Minibinder variants against a Hyphomicrobiales addiction module antitoxin

This site on the addiction module antitoxin from Hyphomicrobiales posed a problem of mixed chemistry. Its helices presented both glutamates and nonpolar side chains, while its loops offered backbone groups, hydroxyls and an arginine. A binder had to cover that surface while compensating any polar groups it took out of water.

Target sequence: MDSKLPAVHPGEILREEYLVPFEIDPSQLASTLKVPSEDIDLLIKEATPISAELALKLAKYFRTSPEFWMHMQASYDLKTQAAAMKAELDKIPEIEAA

Starting design, an 87-residue minibinder: PGKLMRRIVPHFTKEEQAELRRLVQAAEQDPHNLGPLIDLLKRLAKRNGSDALQDVADMLADQFNKAETPEELQRALEYALRFFGPQ

Predicted starting complex, target first:
Amino acid sequence: MDSKLPAVHPGEILREEYLVPFEIDPSQLASTLKVPSEDIDLLIKEATPISAELALKLAKYFRTSPEFWMHMQASYDLKTQAAAMKAELDKIPEIEAA
Amino acid sequence: PGKLMRRIVPHFTKEEQAELRRLVQAAEQDPHNLGPLIDLLKRLAKRNGSDALQDVADMLADQFNKAETPEELQRALEYALRFFGPQ
Repeated sequence: MDSKLPAVHPGEILREEYLVPFEIDPSQLASTLKVPSEDIDLLIKEATPISAELALKLAKYFRTSPEFWMHMQASYDLKTQAAAMKAELDKIPEIEAA
Repeated sequence: PGKLMRRIVPHFTKEEQAELRRLVQAAEQDPHNLGPLIDLLKRLAKRNGSDALQDVADMLADQFNKAETPEELQRALEYALRFFGPQ
């Protein structure tokens, strides 16, 4: 069954489950992780995908796995892109089964 | 509960919501009760098609299964409570 739940961007998780509840300022987080503050700002606005480098730093700092961030990004991309290109995908033939 | 769970929980049945509350409370009393909670989360993620919930459940499972010290087990509980408690 197709999910009716919206896609979840990793920036929403960082903002809503980590920064807001821990009262962490995005600019202070960027300083702590030694990344440009724009990288954090764009991520929490959901305007950019998370990079593997940032996923590793977030995983270290927040004691998550890096896969947590990367899998969420991949799922978000697939869900949003699949919706956008369904008609195009329907035209691609399947490989012949063995 | 966090914002993720507030968005997802309305899609659970009332019985599932009650079971979630019971298992969160059990884990709060004893972190060794995280196993049943994690199993429930995986079932709910699959039933509801929630990739985000699946990712949270997988992270908690990894932390719980790798915990070798009381401190590591307590950290796994802390992460669980971030998403699911207090009720």

In the starting design, binder helix 1 formed salt bridges from Lys3 and Arg7 to target Glu16 and Glu12, and set Leu4 against target Val8 and Ile13. Helix 4 ran across target Phe68, and helix 5 reached target Tyr18 and Phe22. All structures and effects on binding here were computed, so they are plausible estimates rather than measurements. Each mutant carried a swap in the binder and was compared with the template, meaning the best design up to that point.

Asp55→Ile raised predicted affinity. On helix 4, the aspartate had rested against target Phe68 and His71 and hydrogen bonded to the backbone of Met72. Isoleucine gave up that bond and packed against all of these residues, suggesting that the patch suited a nonpolar side chain. Binder Phe83 also gained contact with target Ile13, while binder Asp51 eased away from target Ser75. This mutant became the template.

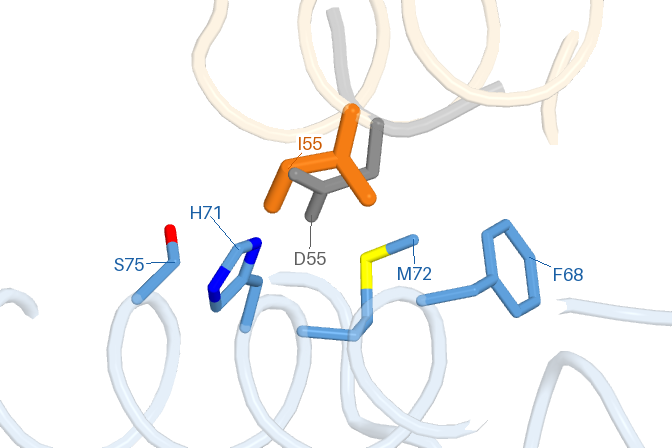
Asp55→Ile, with the old side chain in gray, the new one in orange, and target Phe68, His71, Met72 and Ser75 in blue. Dashes in these pictures mark polar contacts in a single prediction; some don't hold up in repeat predictions, and the text doesn't count them.

Gln63→Pro left the template with a large advantage in predicted binding. The glutamine had hydrogen bonded to the backbone of target Arg63, and the mutant could not be placed reliably on the target. Proline cannot donate a hydrogen bond and may also have distorted helix 4.

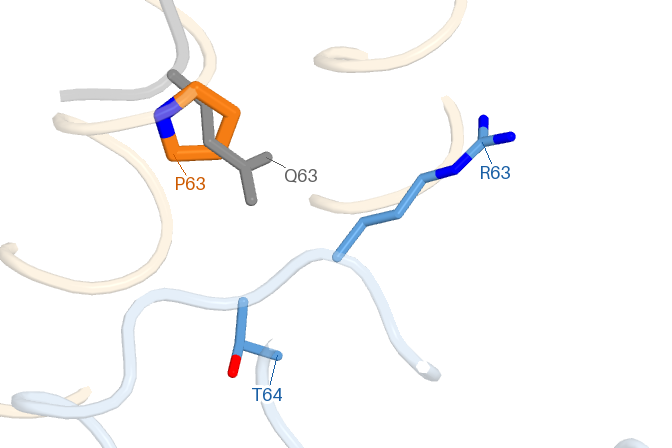
Gln63→Pro laid onto the template's pose, beside target Arg63 and Thr64.

The outcome of Leu4→Lys for modelled engagement of the target was a large loss. Leucine had nestled against target Val8 and Ile13, whereas the lysine mutant gave no trustworthy complex. The likely cost was pushing a charge into a nonpolar patch.

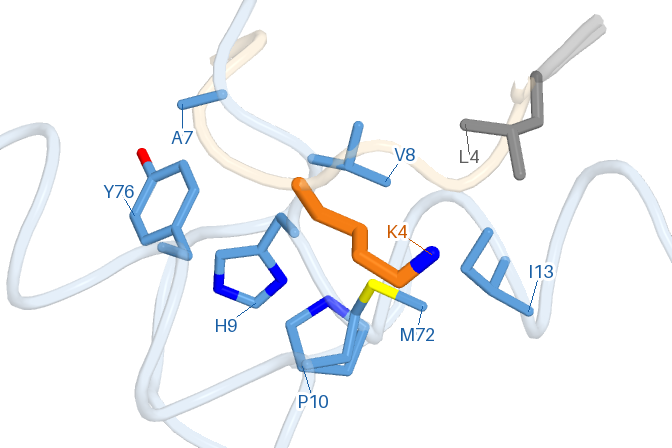
Leu4→Lys overlaid on the template's pose, with target residues including Val8, Ile13, Met72 and Tyr76.

With Lys46→Trp, predicted affinity went down. Neither side chain at this helix 3 position made a lasting contact with the target. Binder Phe83 lost its contact with target Ile13, but nothing at the swapped position explained the result.

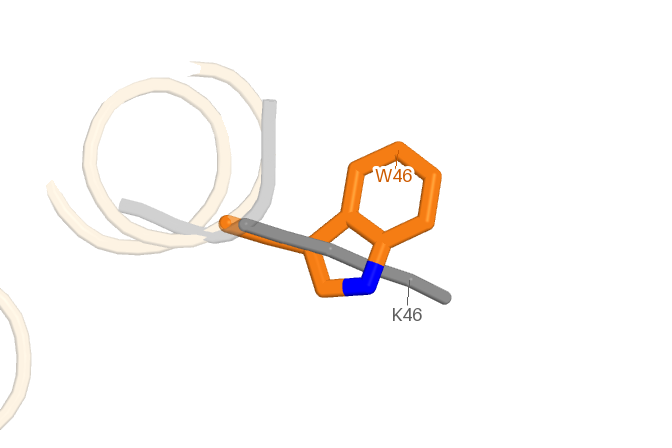
Lys46→Trp, with no target residue near enough to be drawn.

Asp51→Ser tied with the template in predicted binding and was not kept. Both side chains only grazed target Ser75 from helix 4, so the charge seemed to matter little. A backbone hydrogen bond from binder Gly49 to target Ser3 disappeared without evident cost.

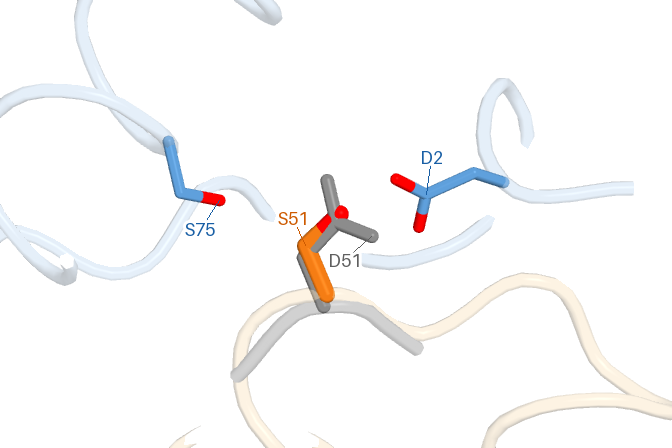
Asp51→Ser near target Asp2 and Ser75.

For Ile55→Trp, the computed outcome was a steep loss of engagement. Isoleucine had fitted against target Phe68, His71 and Met72, but with tryptophan no dependable binding arrangement emerged. The indole was probably too bulky for the space, however suitable its nonpolar character.

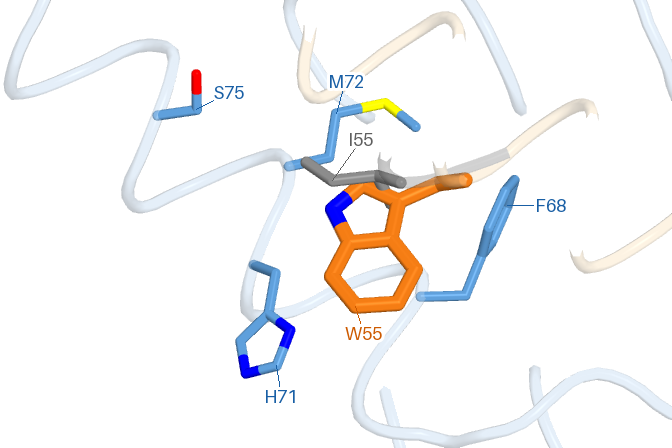
Ile55→Trp with target Phe68, His71, Met72 and Ser75.

His11→Trp left predicted affinity flat. On helix 1, tryptophan kept the histidine's contact with target Leu5 and added target Lys4, and binder Asp51 gained a hydrogen bond to target Ser75. However, binder Arg7 lost its packing with target Glu12 and its bond to the backbone of target Ala7, and binder Gly49 lost its bond to target Ser3. Gains and losses may have cancelled, and histidine stayed.

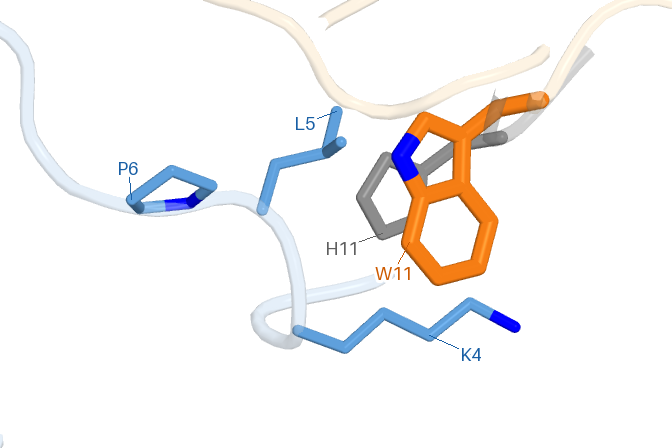
His11→Trp beside target Lys4, Leu5 and Pro6.

Between Gly2→His and the template, the predicted binding advantage went to the template. The loop glycine had brushed target Glu17, and histidine added only glancing contact with target Glu12 and Glu16. Next door, binder Lys3 lost its packing against target Glu16 and its backbone hydrogen bond to Glu17, and binder Gly49 let go of target Ser3. Glycine may have allowed a backbone shape that helped seat helix 1.

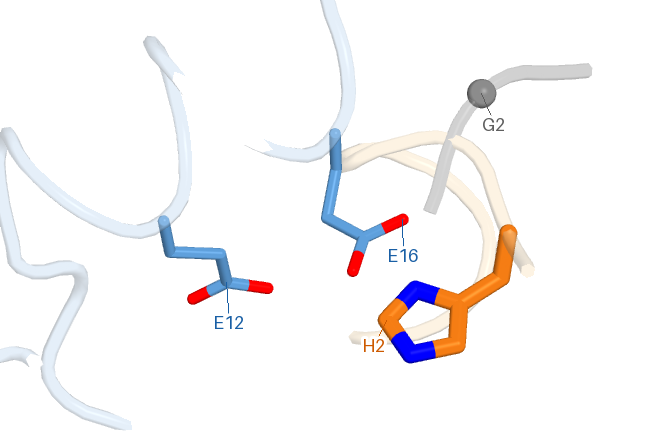
Gly2→His near target Glu12 and Glu16, with the old binder laid onto the new pose.

Ile55→Ser sent predicted affinity sharply down, and the mutant's position on the target was uncertain. A small polar side chain presumably could not replace the isoleucine's cover of target Phe68, His71 and Met72.

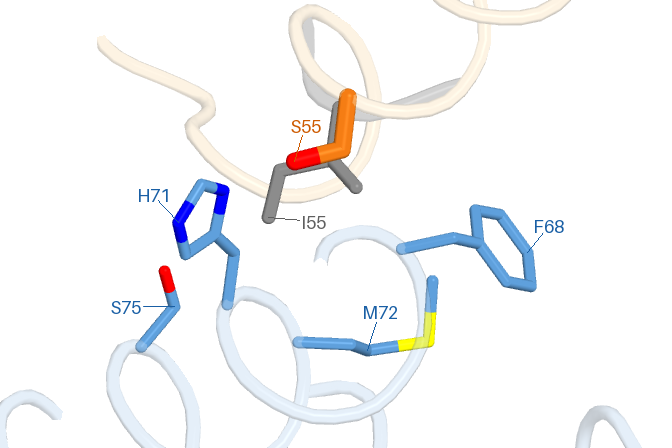
Ile55→Ser with target Phe68, His71, Met72 and Ser75.

Met59→Glu gave the mutant a large advantage over the template in predicted binding. From helix 4, methionine had lain against target Thr64, Ser65 and Phe68. Glutamate preserved that packing and added hydrogen bonds to the backbone and side chain of Ser65, so it appeared to combine a similar reach with a tip suited to the polar loop. Elsewhere, binder Asp51 gained a hydrogen bond to target Ser75, while binder Leu4 and Arg7 lost packing with target Ile13 and Glu12, respectively. The template now carried Asp55→Ile/Met59→Glu.

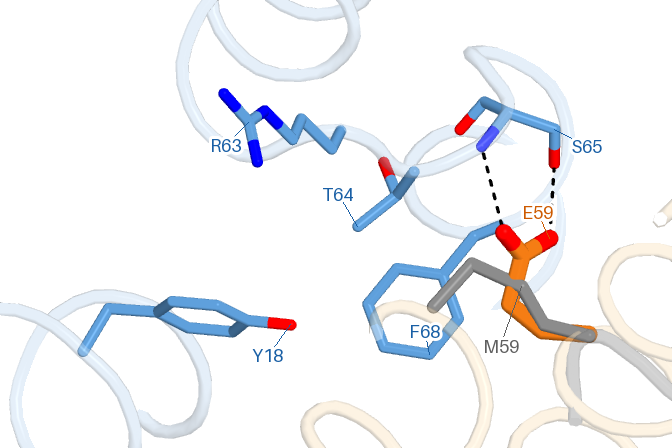
Met59→Glu among target Tyr18, Arg63, Thr64, Ser65 and Phe68.

The outcome of Tyr79→Phe for predicted engagement was essentially no change. The helix 5 tyrosine had skimmed target Tyr18 and Phe68, and phenylalanine settled more firmly against Phe68. Neither the hydroxyl nor the closer packing seemed decisive, and the swap was not retained.

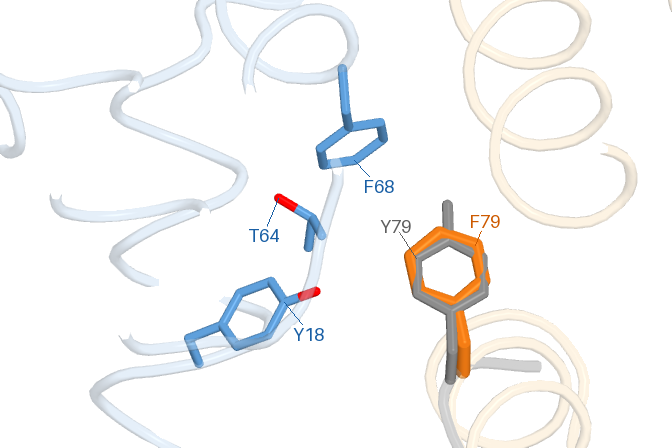
Tyr79→Phe near target Tyr18, Thr64 and Phe68.

Ile55→Ser, now in the presence of binder Glu59, greatly lowered expected affinity. Serine made only faint contact with target Phe68 and Met72 and no longer reached His71. Binder Asp51 still touched target Ser75 but lost its hydrogen bond. The polar contacts of Glu59 apparently could not make up for missing nonpolar bulk at position 55.

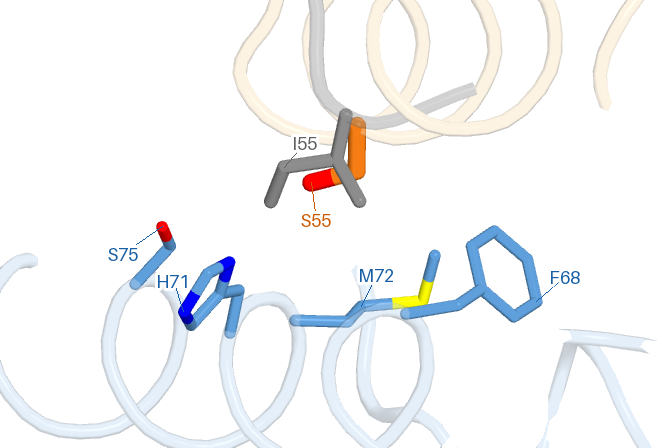
Ile55→Ser beside target Phe68, His71, Met72 and Ser75.

Gly2→His, repeated on this template, fell behind it in predicted binding. Histidine again only grazed target Glu12, Glu16 and Glu17. This time the losses were distant: the bond from binder Asp51 to target Ser75, and the packing of binder Glu59 against target Ser65. A subtle shift in seating could fit both histidine mutants, although no lost contact was common to them.

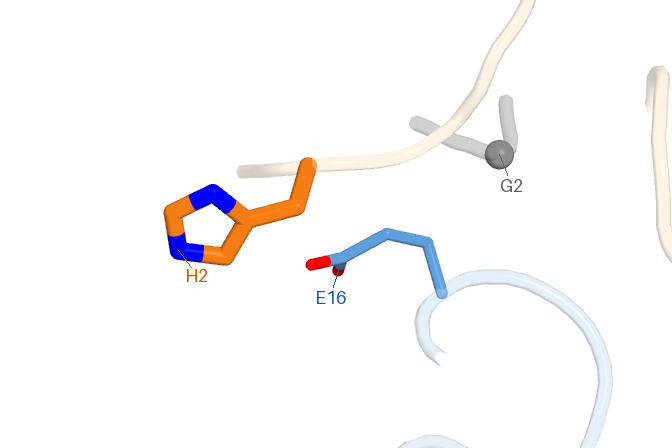
Gly2→His near target Glu16, with the old binder overlaid on the new pose.

With Asn48→Val, the outcome for modelled engagement was an improvement. The helix 3 asparagine had lightly touched target Leu5, and valine was just as tenuous against target Asp2 and Leu5. Binder Lys3 gained a salt bridge to target Glu16 relative to the template, but the local contacts did not explain the benefit. The swap was carried forward alongside Ile55 and Glu59.

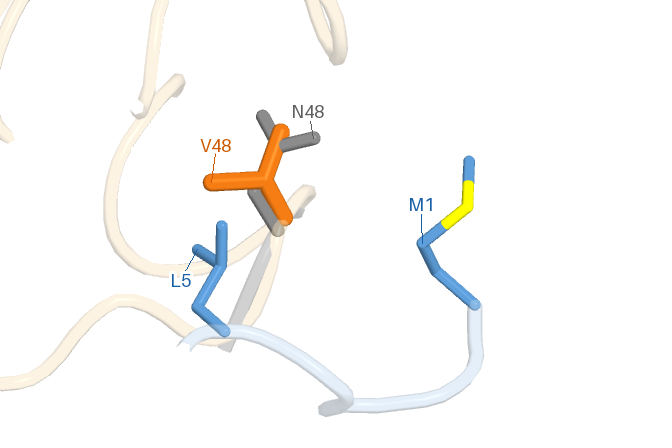
Asn48→Val near target Met1 and Leu5.

Glu59→Asn brought predicted affinity down. Asparagine retained the hydrogen bonds to target Ser65 and the contact with Phe68, but lost the packing against Thr64 and Ser65. Hydrogen bonding alone therefore seemed insufficient, and glutamate's extra length, its charge, or both probably mattered.

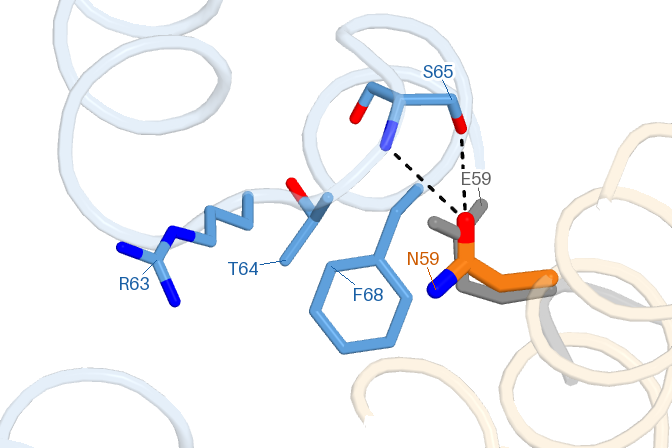
Glu59→Asn with target Arg63, Thr64, Ser65 and Phe68.

Arg75→Ala against the template was a tie in computed binding. The helix 5 arginine had leaned on target Arg63, placing like charges close together. Alanine made no persistent contact, and binder Glu78 formed a salt bridge with Arg63. Better electrostatics may have been offset by lost packing, and the template stood.

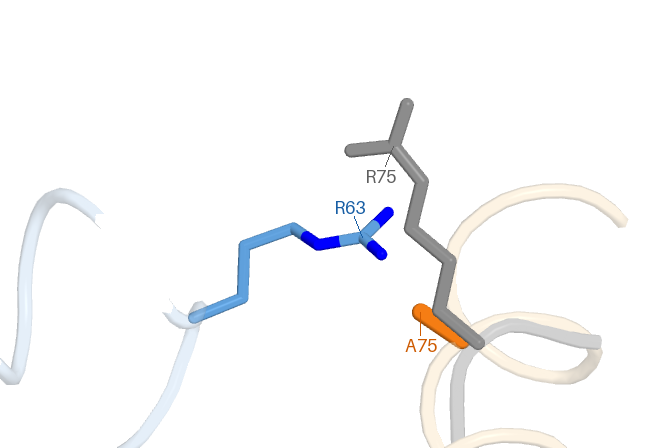
Arg75→Ala beside target Arg63.

The outcome of Arg82→Trp for predicted engagement was a loss. Both residues hydrogen bonded from helix 5 to the backbone of target Glu17 and touched Phe22, but tryptophan exchanged target Tyr18 for Pro21. Binder Leu4 also came away from target Val8. The rigid ring perhaps followed this surface less well than the flexible arginine.

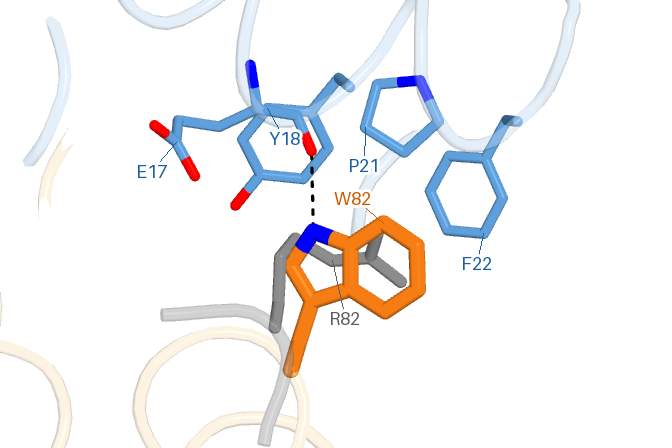
Arg82→Trp with target Glu17, Tyr18, Pro21 and Phe22.

Ile55→Glu lowered predicted affinity. Glutamate kept contact with target His71 and Met72 but lost Phe68, and the hydrogen bond from binder Asp51 to target Ser75 gave way to simple packing. As with the original aspartate, a carboxylate seemed a poorer match than isoleucine for this patch.

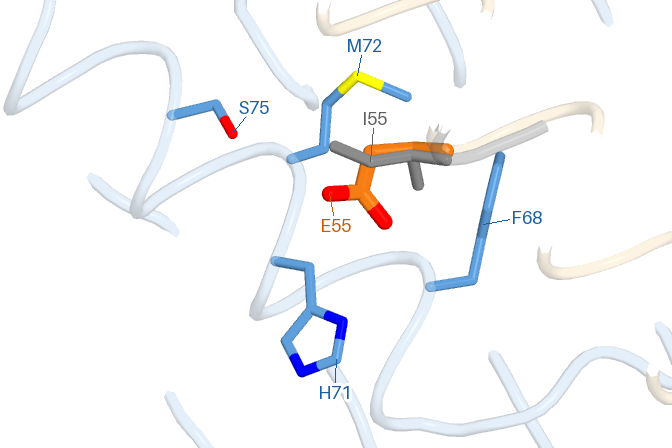
Ile55→Glu with target Phe68, His71, Met72 and Ser75.

The best design overall was Asn48→Val/Asp55→Ile/Met59→Glu. It was predicted to bind far better than the starting design, and its interface was modelled with confidence.

Final sequence: PGKLMRRIVPHFTKEEQAELRRLVQAAEQDPHNLGPLIDLLKRLAKRVGSDALQIVADELADQFNKAETPEELQRALEYALRFFGPQ

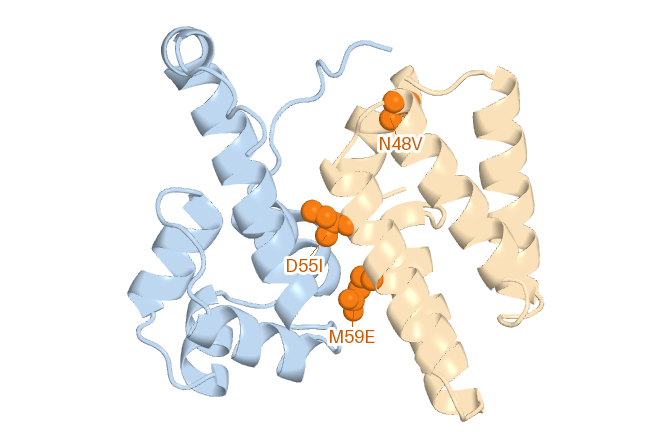
The whole final complex, with the target in pale blue, the binder in pale orange, and side chains that differ from the start as orange spheres.

The predictions favored a binder whose helix 4 matched neighboring surfaces of different character. Position 55 called for a medium-sized nonpolar side chain against target Phe68, His71 and Met72: isoleucine ranked above the acidic residues and far above serine or tryptophan. Position 59 did best with glutamate, which could both pack along target Thr64 and Ser65 and hydrogen bond to Ser65. Valine was preferred to asparagine at binder position 48, for unclear reasons.

The predictions also favored keeping binder Leu4 against target Val8, Gln63 at the backbone of target Arg63, and Arg82 across target Tyr18 and Phe22. Binder Lys3 and Arg7 paired with target glutamates, although neither was varied, and the swaps tried at binder positions 11, 51, 75 and 79 made little difference. The changes to avoid in the binder were a positive charge at position 4, proline at 63, histidine in place of Gly2, and tryptophan at 46, 55 or 82.